Side-chain swaps in a nanobody against a VapC toxin

A tryptophan in a loop between helices was the landmark of this site on the target, a VapC family toxin from a Sphingomonadaceae type II toxin-antitoxin system.

Target sequence: MLSVVVLDASALLALLKCEAGAEIVEASLEQAVIGSVNLGEAAQIQYLYGWKRSDFETAIALMEITIVPVSHKIAIDAADFRELARKSGISQADCLCLALAKSRNAVALTADRDWLKIADIVGVNVQLIR

Starting nanobody: QVQLVESGGGLVQAGGSLRLSCAASGSISNKFIMGWYRQAPGKQRELVAAITLFDRIYYADSVKGRFTLSRDNAKNTVYLQMNSLKPEDTAVYYCNVLGPRPYWGQGTQVTVSS

Predicted structure:
């Protein structure tokens, strides 16, 4: 049985843009989910590079990535994570991704090495894609 | 900068075939998502077929089984073989590349007469 994998924006973008680490994300695609806030974060980044909404939505559909809305429990768990890791400078979006990963007993995939510093604090298994 | 040049469009009778080509030049990677869209008069642009960075190929339901997408990496060219053409396939066909930025060709007309 394969565990769920949760992508942050950097992991999703590495896949979509064929950046370093894309292969790790691609290997997990059948088990991959992304939270809706982290999806929006990725879209905003691509808008800066001239992608239109339709480009982003087409790319996501082609990759068949499952999108998970933010539940009230995830939102509050994320607030707890942010308080626990307050000194780290972790963003709200990062905490939402980690909370989703914890709720699913899943690995969180990211390119952000700073997540390794907070993984143990919030009790989430974090894997770098590069 | 990426430039995309489509060719191969034209007029054909229903049931016929056409082969579209899209030659890419400039700062291009053969791992970018590449594909074909089409737009009929008065309709919105729709995705027809695309090949992903891991060589997975998508086809719209309306063309599945009739159209075949292929890529020649040595020439940075994608081909759309269109068989069993129907009047409903009449449209301007656009090549698209989704790299760090999106790129579009100028389009090639395909007209299928009944």

Every structure and outcome here was computed, not measured. Numbering runs sequentially along each chain rather than following an antibody scheme.

At the start, the binder's CDR3 lay against that tryptophan, target W51: binder G99 made a backbone hydrogen bond to it, while L98 and P102 packed against it. In CDR2, F54, R56 and Y58 met target E26, E64 and L62, respectively. Each mutant was made from, and compared with, the best binder so far, called the parent.

1. Introducing P102V increased the binder's predicted affinity, and this mutant became the parent. The CDR3 valine lay against target G50 and W51, as proline had. Its branched side chain or freer backbone may have fitted better, but the contacts did not show why.

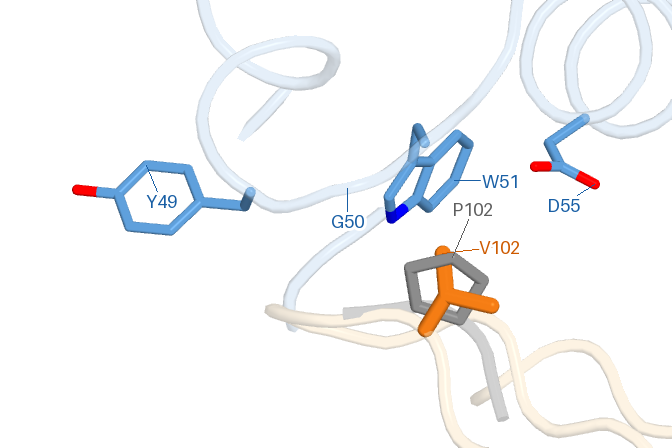
P102V beside target Y49, G50, W51 and D55, with the old side chain gray, the new one orange and the target's residues blue. Only one of the repeated predictions is pictured each time, with dashes for its possible hydrogen bonds; some don't hold up in repeat predictions, and the text doesn't count them.

2. Modelling estimated that F32Y did not appreciably change binding, so the parent stayed. The CDR1 phenylalanine had rested on target K17 and C18, whereas the more polar tyrosine only grazed K17. Binder K31 lost its salt bridge to target E26, but F54 and R56 reached target L15 and M63, perhaps compensating.

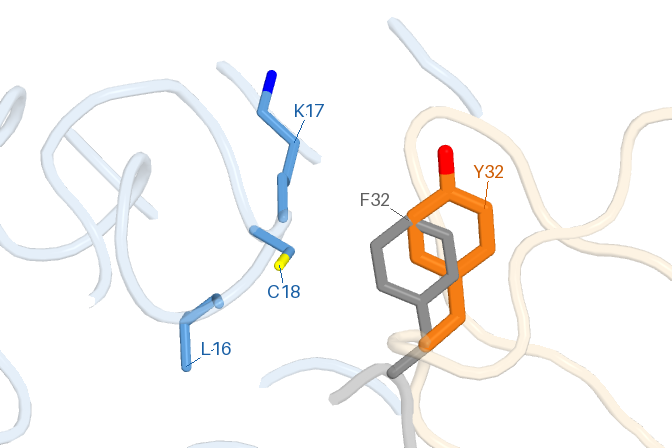
F32Y beside target L16, K17 and C18.

3. With A50I+L53H+V102N installed, the binder was predicted to be far inferior, and it could not be placed reliably. In the parent, A50 had brushed target L62, L53 had met target E26 and M63, and V102 had covered the tryptophan loop. Making two hydrophobic contacts polar could have been costly, as could crowding at position 50.

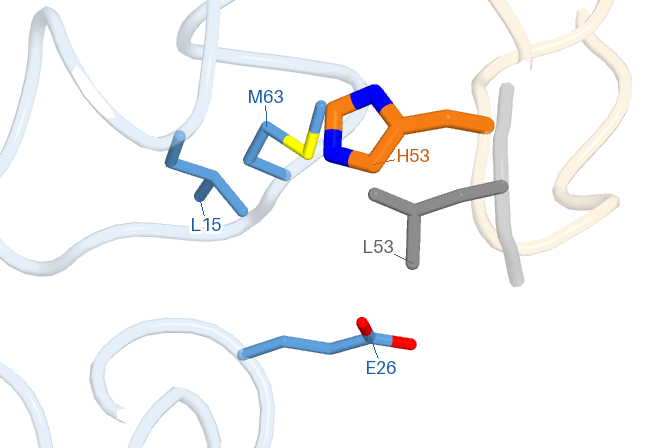
L53H laid onto the parent's pose, near target L15, E26 and M63.

4. Next came G99H, and computed affinity was maintained. Glycine's backbone hydrogen bond to target W51 gave way to a histidine that bonded to the backbone of target K17 and packed against K17 and C18. With contacts also shifting in CDR1 and CDR2, this looked like an even trade, and glycine stayed.

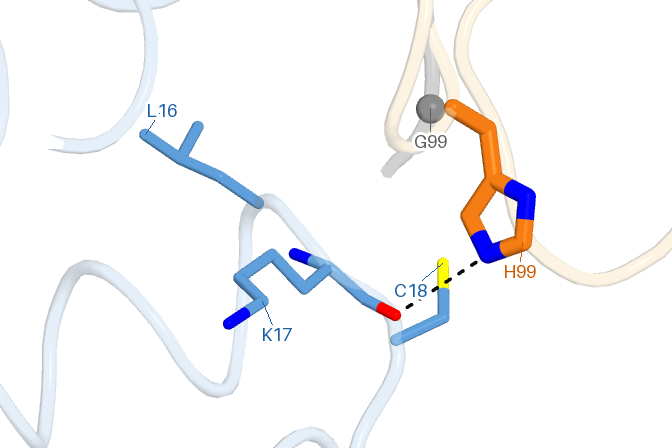
G99H beside target L16, K17 and C18.

5. Against the parent, F32Y+F54D+R56P lost heavily on predicted binding, with no trustworthy pose. F32Y alone had been neutral, which pointed toward the CDR2 pair. Aspartate put a negative charge where F54 had lain on target E26 and L29, while proline removed the salt bridge to target E64 and constrained the backbone.

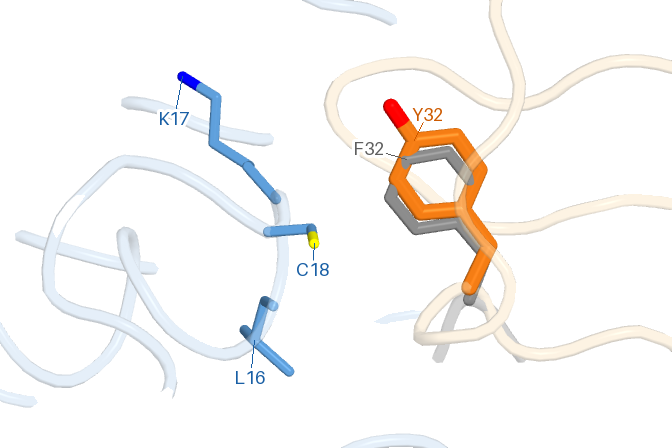
F32Y laid onto the parent's pose, near target L16, K17 and C18.

6. The net effect of L53V+L98Y+P100T was to keep modelled affinity about the same. V53 kept target M63 and exchanged E26 for C18, while the larger Y98 added target A59 to W51 and D55. T100 left target K17 for Y49 and made backbone hydrogen bonds to target Q46 and W51. Lost CDR1 contacts may have offset these gains, and the parent stood.

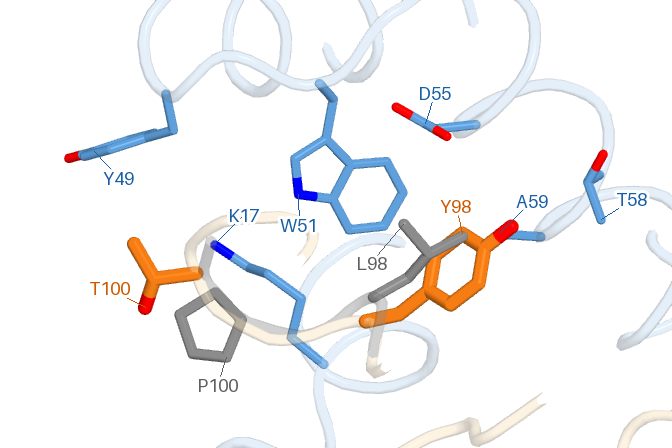
L98Y+P100T among target K17, Y49, W51, D55, T58 and A59.

7. Introducing F32M left predicted affinity essentially unchanged, and the swap was not kept. Methionine held target C18 but let go of K17, while binder L53 moved from target M63 to L15. A flexible hydrophobic chain apparently stood in adequately for the ring.

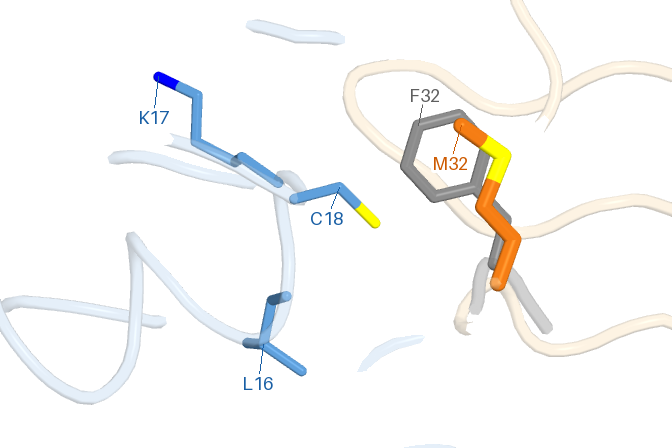
F32M beside target L16, K17 and C18.

8. Modelling estimated that F32I+R56F+G99F greatly diminished binding. The nanobody docked differently: I32 had no stable partner, F56 sat on target G50 and W51 instead of pairing with E64, and F99 left target W51 for L29, L62 and M63. The new rings may have favored other hydrophobic patches at the expense of the original arrangement.

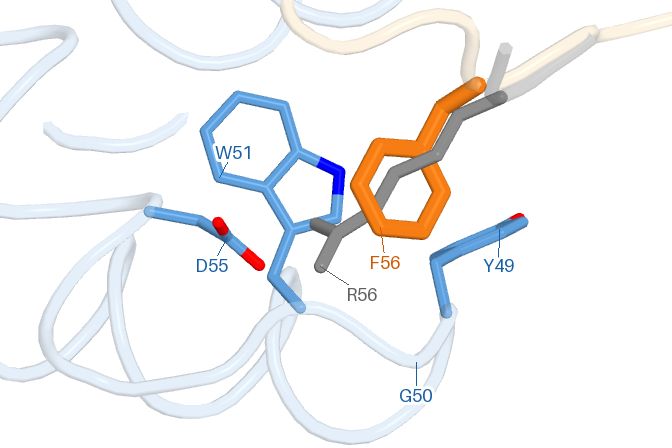
R56F near target Y49, G50, W51 and D55, with the parent laid onto the mutant's pose.

9. With I33L installed, the binder was predicted to be equivalent, so isoleucine stayed. Both isomers packed from CDR1 against target A59 and L62, and binder Y58 picked up target L62. This nonpolar helical patch seemed indifferent to where the side chain branched.

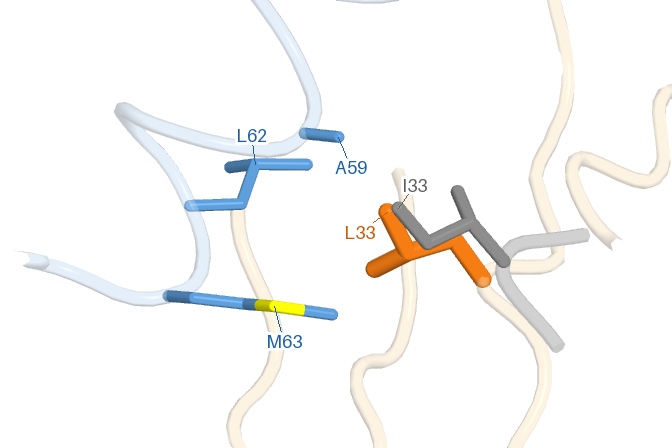
I33L beside target A59, L62 and M63.

10. Next came I33L+L53R+R56L, and computed affinity worsened sharply. L33 kept the same partners. R53 formed a salt bridge with target E26 and a hydrogen bond to the backbone of target L15, but binder K31 lost its own bridge to E26. L56 gave up the bridge to target E64 and scarcely reached L62. The new arginine apparently could not make up for those lost charge pairs.

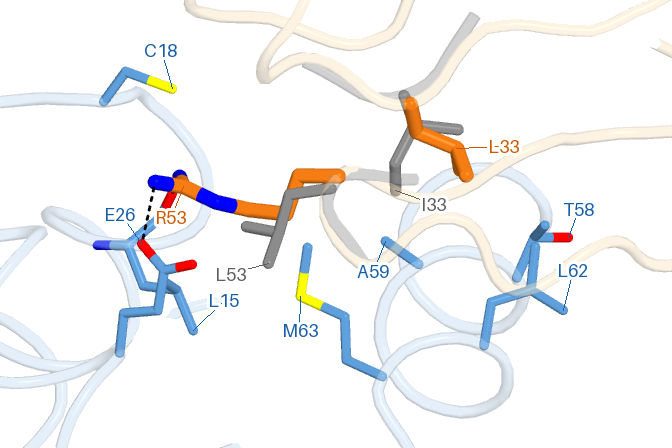
L53R+I33L among target L15, C18, E26, A59, L62 and M63.

11. Against the parent, I33F+L98I+V102Y lost by a wide margin in the prediction, and no dependable pose emerged. Rings replaced compact side chains at position 33, facing target A59 and L62, and at 102, facing target G50 and W51. Crowding was plausible, though altered branching at 98, against target W51 and D55, could also have mattered.

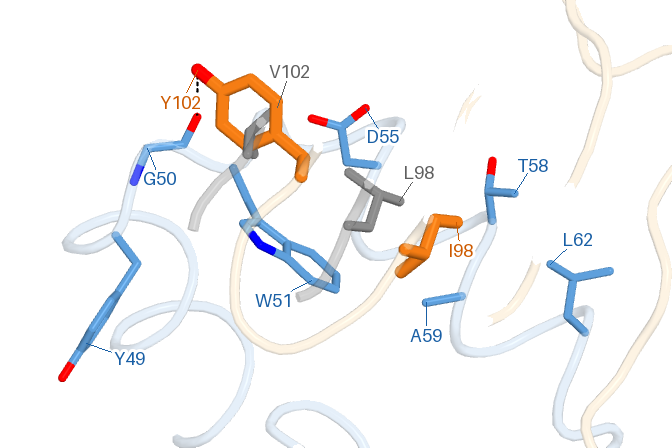
V102Y+L98I near target Y49, G50, W51, D55 and A59.

12. The effect of F32A+I33Y+V102I was to lower modelled affinity steeply, again leaving the placement uncertain. Alanine removed the ring that had met target K17 and C18, and isoleucine added bulk by target W51. As in mutant 11, position 33 had become aromatic, a suspect feature but one never tested alone.

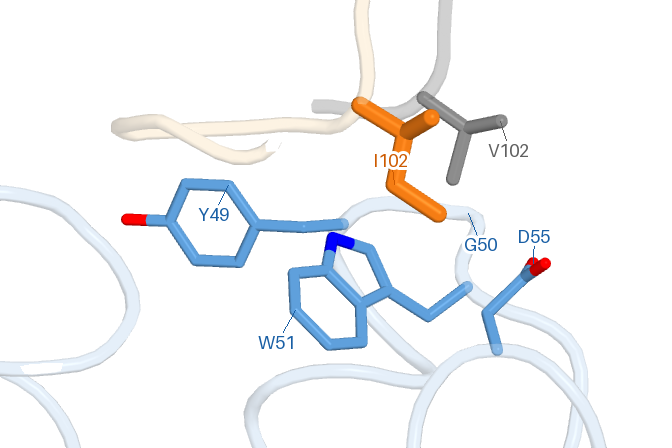
V102I beside target Y49, G50, W51 and D55.

13. Introducing P100A greatly increased predicted affinity and gave a new parent. Alanine touched target K17 just as proline had, but binder F32 shifted from K17 onto target L15, L16 and M63, a hydrophobic surface well suited to a ring. Binder K31 and L53 released target E26. A small, less constrained CDR3 residue may have allowed this resettling, although threonine here, with other swaps, had brought no net gain.

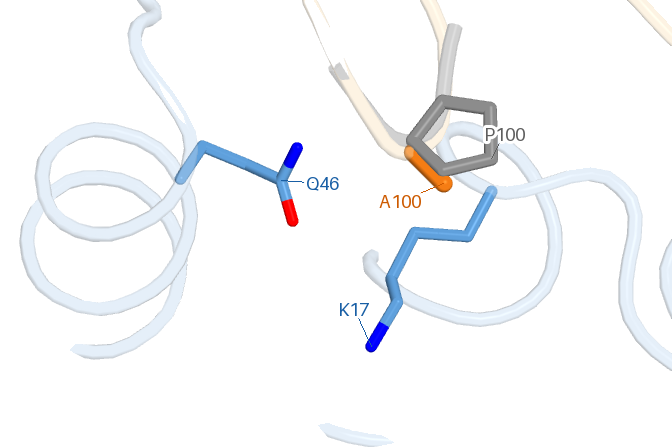
P100A beside target K17 and Q46.

14. Modelling estimated that F54N severely diminished binding, and it produced no convincing pose. The parent's CDR2 phenylalanine had spread across target L15, E23 and E26. A small polar amide probably could not cover the leucine and the glutamates' aliphatic stems as the ring had.

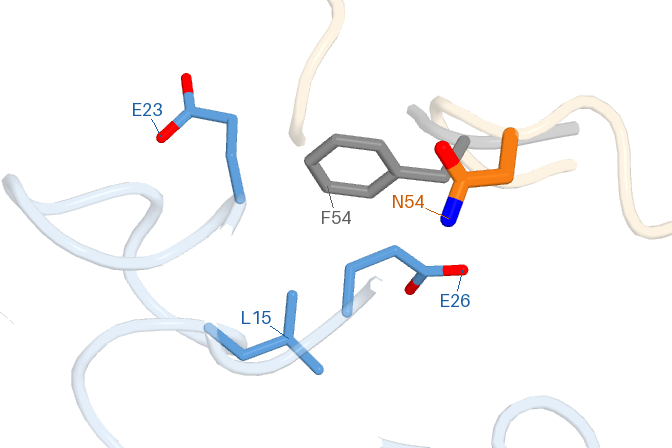
F54N laid onto the parent's pose, near target L15, E23 and E26.

15. With F32Y+F54Y+Y58L installed, the binder was predicted to be superior, and all three swaps were kept. Y32 held target L15 and L16 but not M63, and Y54 held target L15 and E26 but not E23. L58 added target A61 to L62, an aliphatic match for that helix, and binder R56 gained a salt bridge to target E30. No single swap could be credited, and F32Y had been neutral in an earlier parent.

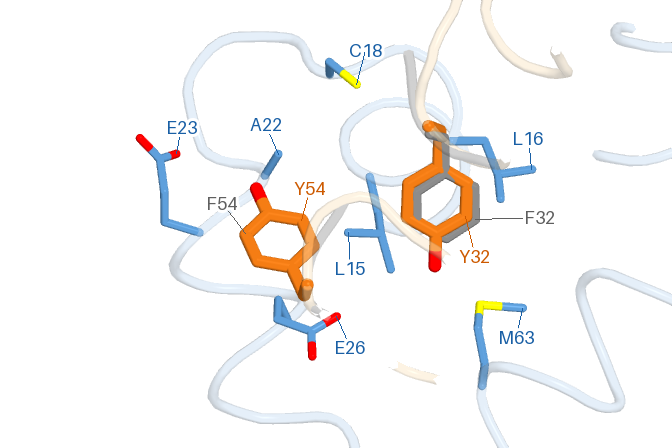
F32Y+F54Y among target L15, L16, C18, A22, E23, E26 and M63.

The best design was mutant 15, which carried F32Y+F54Y+Y58L+P100A+V102 in place of the starting residues. It was predicted to bind far better than the starting nanobody, through a confidently modelled interface.

Final sequence: QVQLVESGGGLVQAGGSLRLSCAASGSISNKYIMGWYRQAPGKQRELVAAITLYDRILYADSVKGRFTLSRDNAKNTVYLQMNSLKPEDTAVYYCNVLGARVYWGQGTQVTVSS

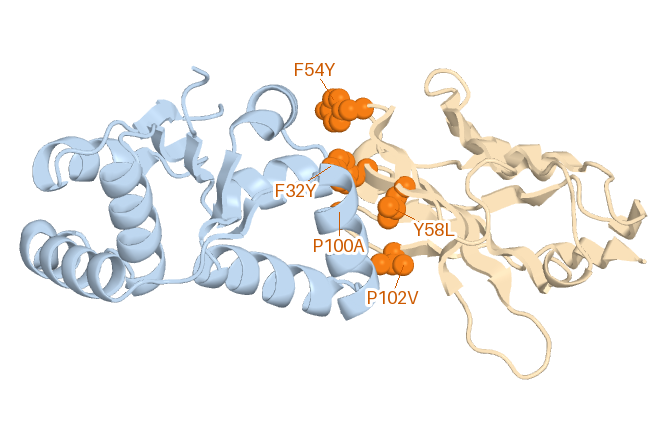
The final complex, with the target pale blue, the binder pale orange and the side chains that differ from the start as orange spheres.

The predictions favored a binder with compact CDR3 side chains around target W51: L98 and V102 packing against it, G99 bonding through its backbone, and A100 beside target K17, while binder R101 lay on target Y49. Replacing the prolines with alanine at 100 and valine at 102 gave the only gains traceable to single swaps.

Across the target's helices, they favored aromatic rings at binder positions 32 and 54 over target L15, aliphatic side chains at 33 and 58 against target L62, and arginine at 56, which finally paired with target E26 and E30. They argued most directly against a small polar residue at 54. Rings at 33, asparagine or tyrosine at 102, and loss of R56 also looked worth avoiding, though each was seen only alongside other swaps.